# Editing a minibinder against an Opitutae monooxygenase

The target is antibiotic biosynthesis monooxygenase from Opitutae.

Target sequence: MSHIVILEGSVPTDKLEACVELFAKNRLADTKTYDGCQSCLGAVNKSESVITLWTQWESAEHFDRYMEWRTERGDFAEVLSYFIGEPRITRSKLFFS

Starting binder sequence: MSEESLKLLFRLAKSFPPEVFLNNPRARRVAYRKYRLAKNASSEEVRRLYREARREIRRILAS

Backbone model:
């Protein structure tokens, strides 16, 4: 059963465009092509200055391996540092698609 | 993996300039090891692992 990871967080208004660009060009491009990634969507609510990421994985283990790889690269910190406070992160099993 | 384990990485990202992880393999290795231990850990254990990682990385940066 596919594994869904959703991240949602607020970004300072004056940094929103840079944050969206960093996610799109450098982080989500890698994520989209990583083994077991089935879908990788990023959305921005400009009026609320909120970014939402929706990723779908073959399994929880595929996501876990992806996160280990991301951590070993060391590039997780820059993008996460944009968020005001802790982003909301949920992990779910896909029950319909 | 526990829902809390990703919070370890977020807290580390806020505790240090991002170039620490980009430019320091020892710091990345600490983050990696603690993240792996956090995958099945309780909230309390995740907080402890974060504090340990923060302390270890500070030591690396001071050396």
């Amino acid at each position: 059963m596919s594994h869904i990871v959703i991240l949602e967080g607020s970004v300072p208004t004056d940094k929103l465009e840079a944050c969206v660009e960093l996610f799109a060009k450098n982080r989500l491009a890698d994520t989209k092509t990583y083994d077991g990634c089935q879908s990788c969507l990023g959305a921005v609510n400009k009026s609320e200055s909120v970014i939402t990421l929706w990723t779908q994985w073959e399994s929880a283990e595929h996501f876990d391996r992806y996160m280990e790889w991301r951590t070993e690269r060391g590039d997780f910190a820059e993008v996460l540092s944009y968020f005001i406070g802790e982003p909301r992160i949920t992990r779910s099993k896909l029950f319909f698609s | 993996m526990s829902e809390e384990s990703l919070k370890l990485l977020f807290r580390l990202a806020k505790s240090f300039p991002p170039e620490v992880f980009l430019n320091n393999p020892r710091a990345r290795r600490v983050a990696y090891r603690k993240y792996r231990l956090a995958k099945n850990a309780s909230s309390e254990e995740v907080r402890r692992l974060y504090r340990e990682a923060r302390r270890e990385i500070r030591r690396i940066l001071a050396s």

All structures here are computed, and every binding outcome is inferred from them without any measurement.

## Design 1: F10K

F10K puts lysine in the binder's first helix, where phenylalanine rests against target loop residues G85, E86 and P87. If this edit were made, binding would probably be severely compromised. The binder no longer has a reliably predicted placement, so new contacts cannot be read. Trading a hydrophobic ring for a flexible, charged chain likely removes an anchor.

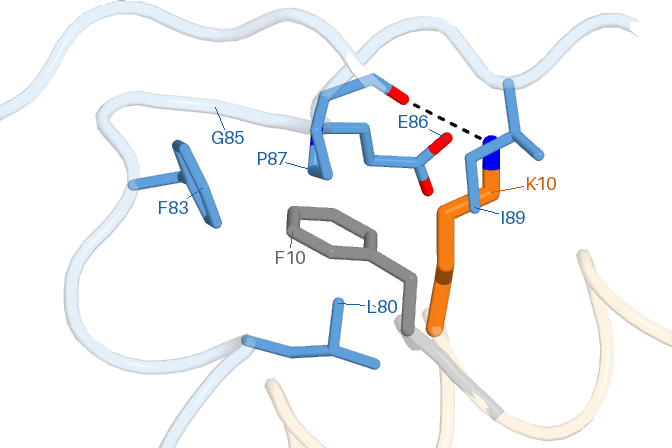
F10K, with the old side chain in gray, the new one in orange, and target residues including G85, E86 and P87 in blue. Dashes in these pictures mark polar contacts in a single prediction; the discussion ignores those that don't recur across predictions.

## Design 2: Y35F

Y35F removes the hydroxyl from a third-helix tyrosine that touches target M67 and E68. When it is introduced, predicted binding improves, and this design becomes the baseline. F35 keeps both neighbors and adds target T71, suggesting that a plain ring suits this helix surface. Elsewhere, binder M1, E3 and K7 gain interactions with target D64, I89 and E86, respectively, which may also help.

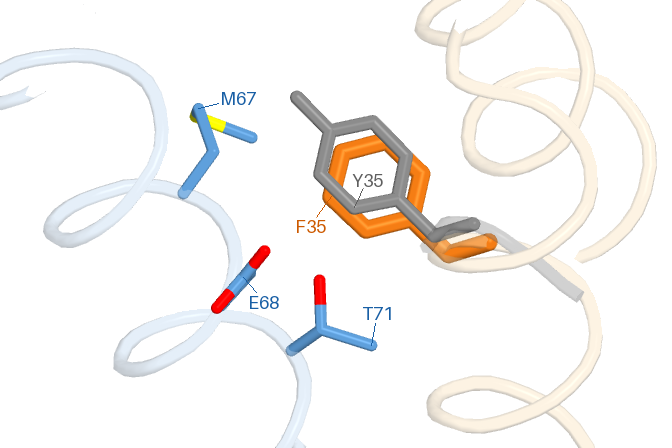
Y35F beside target M67, E68 and T71.

## Design 3: L6I

L6I moves the branch point of a first-helix side chain nestled against target F63, M67 and I89. The predicted effect on binding is neutral, and the baseline keeps leucine. I6 holds target F63 and I89 but loses M67, so a similarly sized hydrophobic group seems to serve about as well.

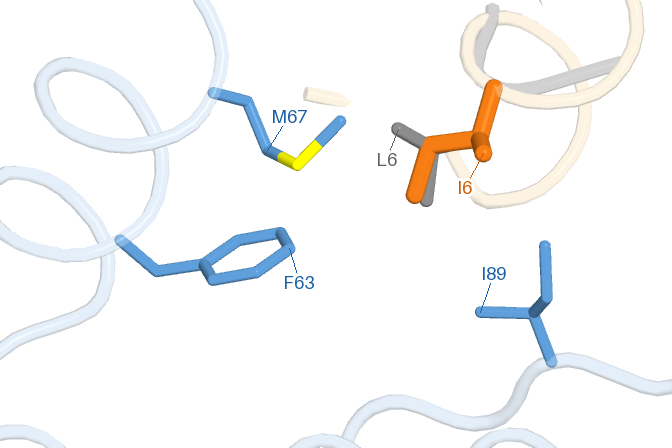
L6I among target F63, M67 and I89.

## Design 4: Y32V

Y32V shrinks a third-helix residue lying against target E68 and E72. In terms of modelled binding, it is an improvement, and the baseline becomes Y32V/Y35F. V32 touches target T71 and E72, while binder E3 leaves target I89. The compact valine may fit against the target helix more easily than the bulky ring.

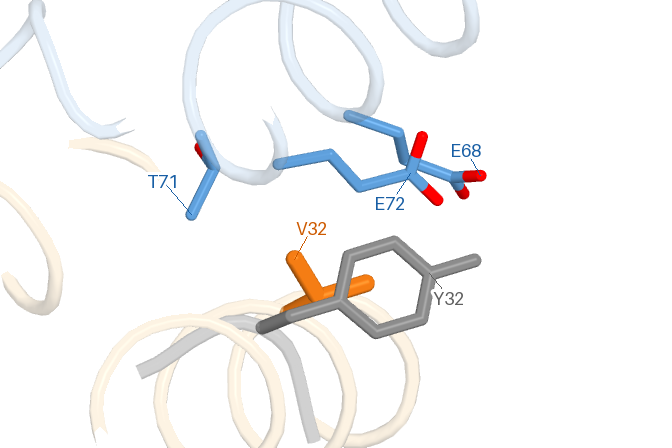
Y32V with target E68, T71 and E72.

## Design 5: F10H

F10H substitutes a smaller, polar ring for binder F10, which in this baseline contacts target L80 and P87. The computed verdict on this variant is that it destabilizes binding, so F10 stays. H10 retains those contacts, reaches target G85 and E86, and hydrogen-bonds to the G85 backbone. That bond apparently cannot repay the loss of hydrophobic surface.

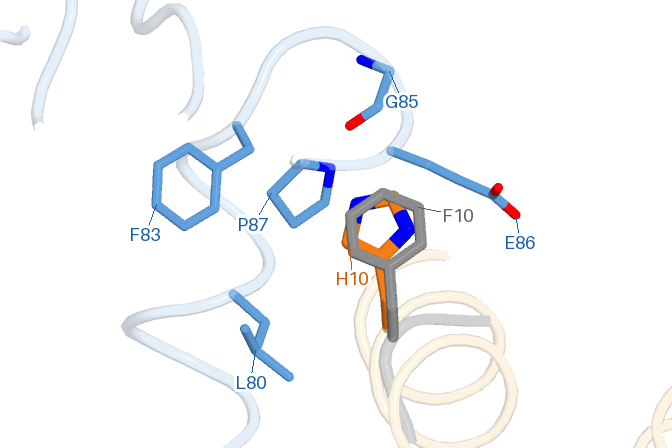
F10H near target L80, G85, E86 and P87.

## Design 6: K14Y

K14Y replaces a first-helix lysine that hydrogen-bonds to the target backbone at S81 and F83. Per the model, binding moves neither up nor down, and K14 is retained. Y14 bonds instead to the backbone of target L80 and G85 and leans on L80, E86 and P87. Other contacts come and go, with the salt bridge from binder R11 to target E86 among the losses, so the changes plausibly cancel.

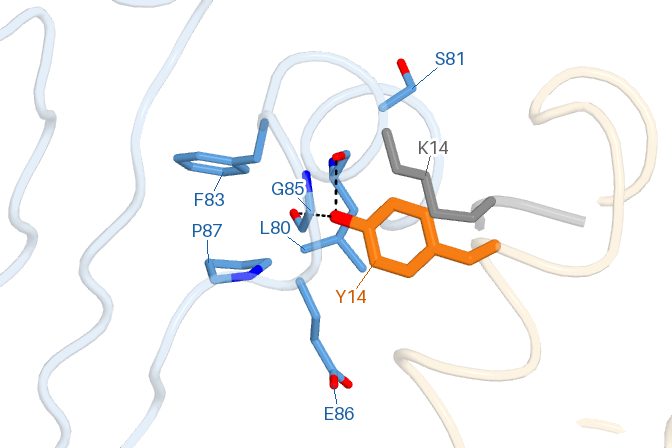
K14Y alongside target L80, S81, F83, G85, E86 and P87.

## Design 7: L6Y

L6Y places tyrosine where the binder's leucine meets target F63, M67 and I89. With this edit, binding would probably be improved, and the baseline becomes L6Y/Y32V/Y35F. Y6 preserves that packing, extends it to target R91, and hydrogen-bonds to D64 and R91. The ring likely covers the hydrophobic patch while the hydroxyl reaches its polar rim. This appears to outweigh losing the packing of binder E3 on target R91 and the bond from binder K14 to target S81.

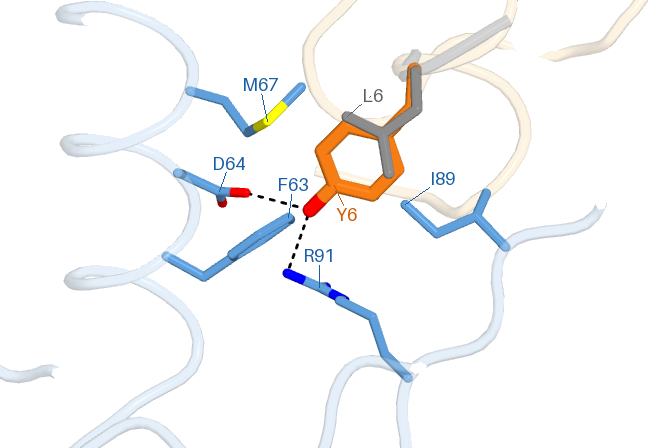
L6Y among target F63, D64, M67, I89 and R91.

## Design 8: F10Y

F10Y adds a hydroxyl to binder F10, now surrounded by target L7, L80, P87 and I89. When it enters the baseline, predicted binding declines, so the edit is dropped. Y10 lies along target G85, E86 and P87 and bonds to the G85 backbone, while binder E3 loses its hold on target T90 and R91. The hydroxyl's need for a polar partner may draw the ring out of the hydrophobic pocket.

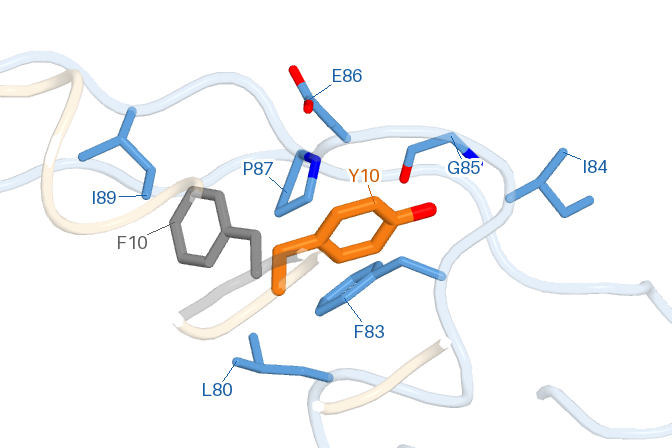
F10Y with target L80, G85, E86, P87 and I89.

## Design 9: K7L

K7L removes a positive charge from the first helix, where lysine only grazes target E86. For predicted binding, this is a step backward, and K7 stays. The leucine does contact E86, but binder M1 loses its backbone hydrogen bond to target D64, and binder F10 leaves target I89. Either those shifts or the loss of attraction to the glutamate could account for the decline.

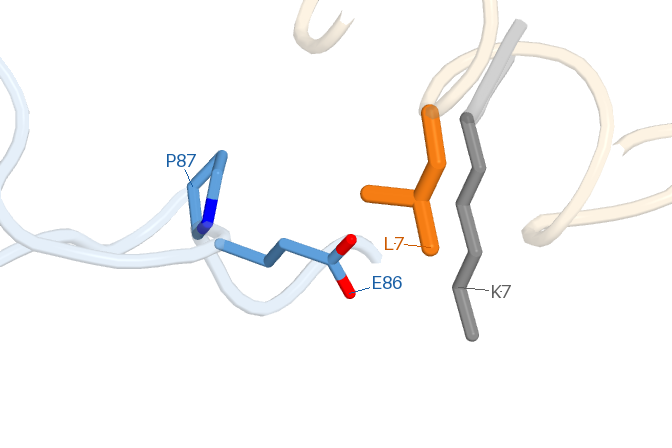
K7L next to target E86 and P87.

## Design 10: R11S

R11S shortens a first-helix residue that forms a salt bridge with target E86. The computed effect on binding is negative, and the baseline keeps R11. S11 makes no lasting contact with the target, probably because it lacks both reach and charge. Binder K14 picks up target G85, but binder F10 loses touch with target L7.

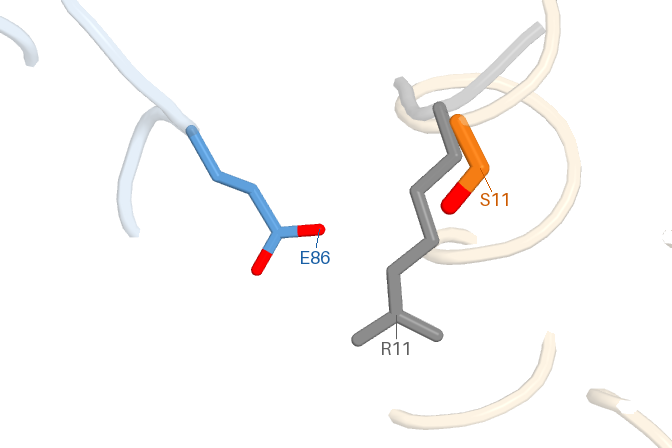
R11S with target E86.

## Design 11: F21G

F21G strips the ring from a second-helix residue that covers target G74, F76 and A77. The variant is predicted to be strongly destabilizing for binding and is discarded. G21 finds no stable partner, and binder L9 and F10 lose target F76 and L7, respectively. The ring looks like a second hydrophobic anchor, although glycine may also loosen the helix.

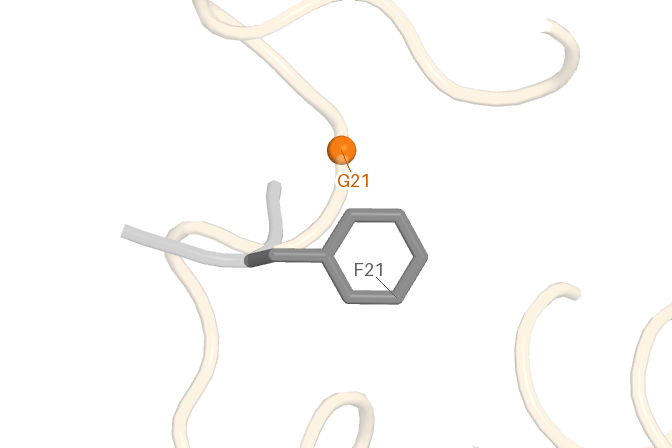
F21G, with the old binder overlaid on the new pose and no target residue near enough to draw.

## Design 12: Y6F

Y6F takes the hydroxyl off binder Y6, which sits against target F63, M67, I89 and R91 and bonds to D64 and R91. Per the model, binding moves downward, so Y6 remains. F6 makes neither hydrogen bond and instead contacts target L7, L80, P87 and I89, the pocket used by binder F10, which itself loses target L7. The hydroxyl thus seems both to supply bonds and to keep the two rings from competing.

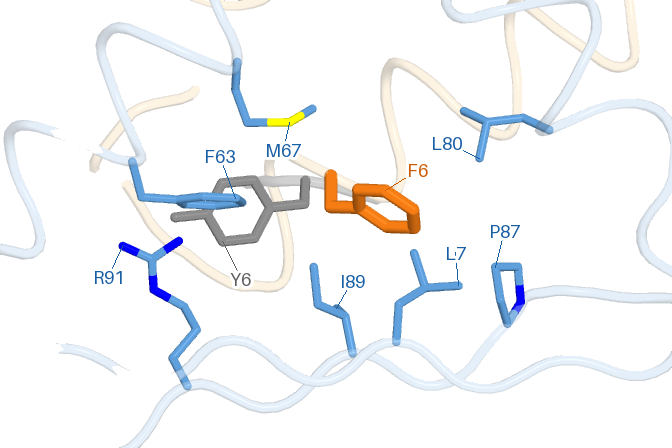
Y6F amid target L7, F63, M67, L80, P87, I89 and R91.

## Design 13: R28L

R28L replaces a third-helix arginine that bonds to the backbone of target E72 and runs along R73 and G74. If it were adopted, binding would probably be compromised, so R28 is kept. L28 reaches only target G74, and binder R36 loses its packing and salt bridge with target E68. Arginine's length and hydrogen-bond donors likely suit this end of the target helix, where backbone carbonyls are available.

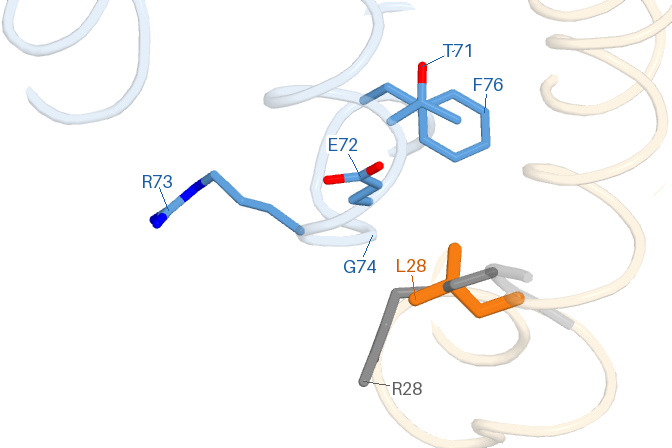
R28L near target T71, E72, R73, G74 and F76.

## Design 14: R36H

R36H alters the third-helix arginine that forms salt bridges with target E68 and E72. When histidine is introduced, modelled binding declines, and the baseline is unchanged. H36 touches and hydrogen-bonds to target E68, but both salt bridges disappear. A shorter, mostly neutral side chain is probably a poor match for the paired glutamates.

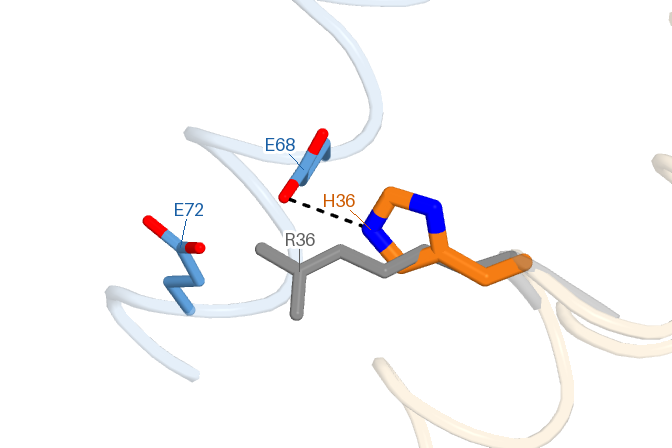
R36H beside target E68 and E72.

## Design 15: F10L

F10L puts an aliphatic side chain where the binder's ring meets target L7, L80, P87 and I89. The predicted effect on binding is strongly negative, and F10 stays. L10 reaches only target L80 and P87, and binder M1, E3 and Y6 also lose interactions. Hydrophobicity alone appears insufficient without the ring's size and flat shape.

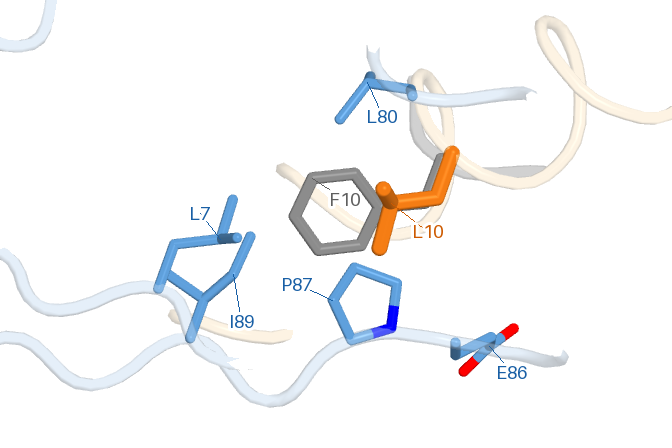
F10L with target L7, L80, E86, P87 and I89.

## Design 16: R36F

R36F substitutes a nonpolar ring for the binder arginine paired with target E68 and E72. In terms of expected binding, this is a large step backward, and it is not carried forward. F36 merely rests on target E68. Phenylalanine offers the carboxylates neither charge nor a hydrogen bond, which may explain why it costs more than histidine.

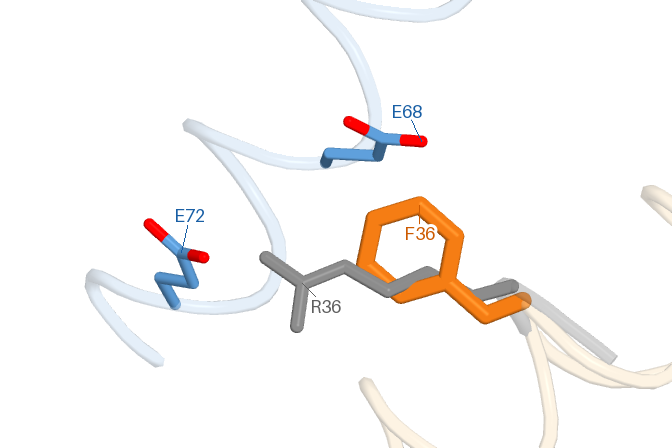
R36F next to target E68 and E72.

## Design 17: L22A

L22A trims a second-helix leucine that touches target D75. The computed verdict is neutral for binding, and the baseline keeps L22. The backbone of A22 hydrogen-bonds to that of target G74, while binder Y6 loses its packing against target R91. Leucine presumably gains little from lying against a charged aspartate.

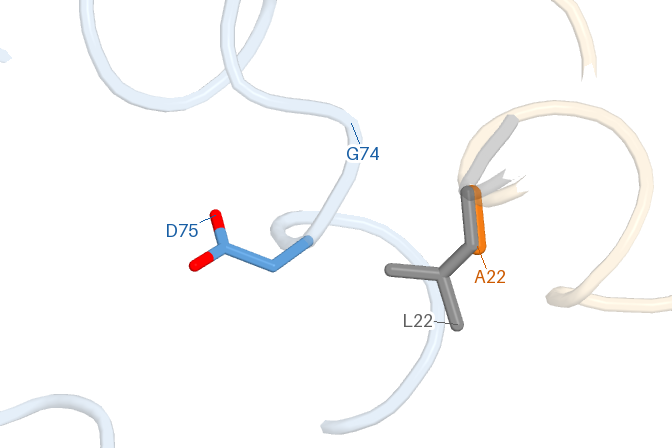
L22A with target G74 and D75.

## Design 18: F10G

F10G removes the binder side chain seated among target L7, L80, P87 and I89. Per the model, binding moves sharply downward, and the baseline stands. G10 only brushes target L80, and binder M1, E3 and Y6 lose interactions with target R91, T90 and I89, respectively. An unfilled pocket and a more flexible helix are both likely contributors.

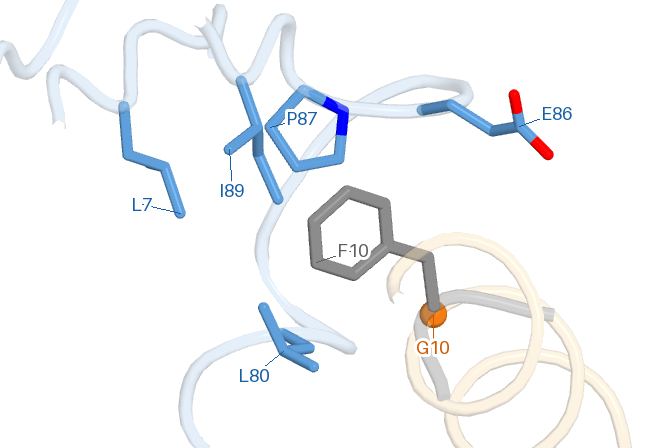
F10G among target L7, L80, E86, P87 and I89.

## Final design: L6Y/Y32V/Y35F

The best design overall is L6Y/Y32V/Y35F. It is predicted to bind far better than the starting binder, and its interface is modelled with confidence.

Final binder sequence: MSEESYKLLFRLAKSFPPEVFLNNPRARRVAVRKFRLAKNASSEEVRRLYREARREIRRILAS

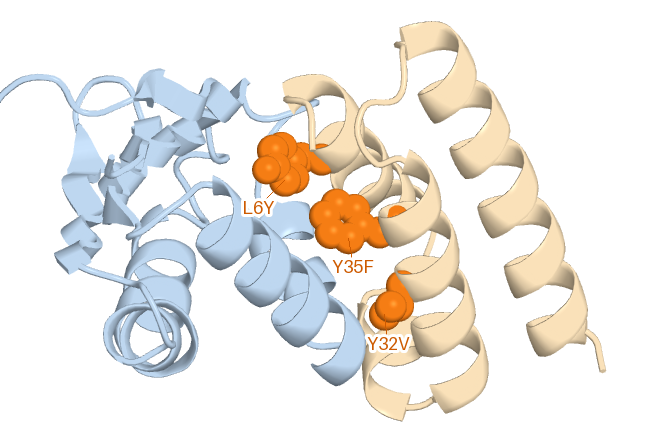
The final complex, with the target in pale blue, the binder in pale orange, and the L6Y/Y32V/Y35F side chains as orange spheres.

## What this target wants from a binder

The predictions favor aromatic anchors at binder positions 10 and 21. F10 fills the pocket formed by target L7, L80, P87 and I89, and F21 covers target G74, F76 and A77. At position 10, polar rings do worse, and leucine, lysine and glycine do far worse. Binder position 6 favors tyrosine, whose hydroxyl reaches target D64 and R91. Against the target helix spanning M67 to E72, binder V32 and F35 each outperform tyrosine, so the value of a hydroxyl appears to depend on its surroundings.

Around these anchors, the models favor long, positive side chains: binder R36 at target E68 and E72, binder R11 and K7 near target E86, and binder R28 at the target E72 backbone. Binder positions 14 and 22 each tolerate the one replacement tried. The edits to avoid, on these predictions, are those that shrink either anchor, add polarity at position 10, remove the Y6 hydroxyl, or neutralize binder positions 7, 11, 28 or 36.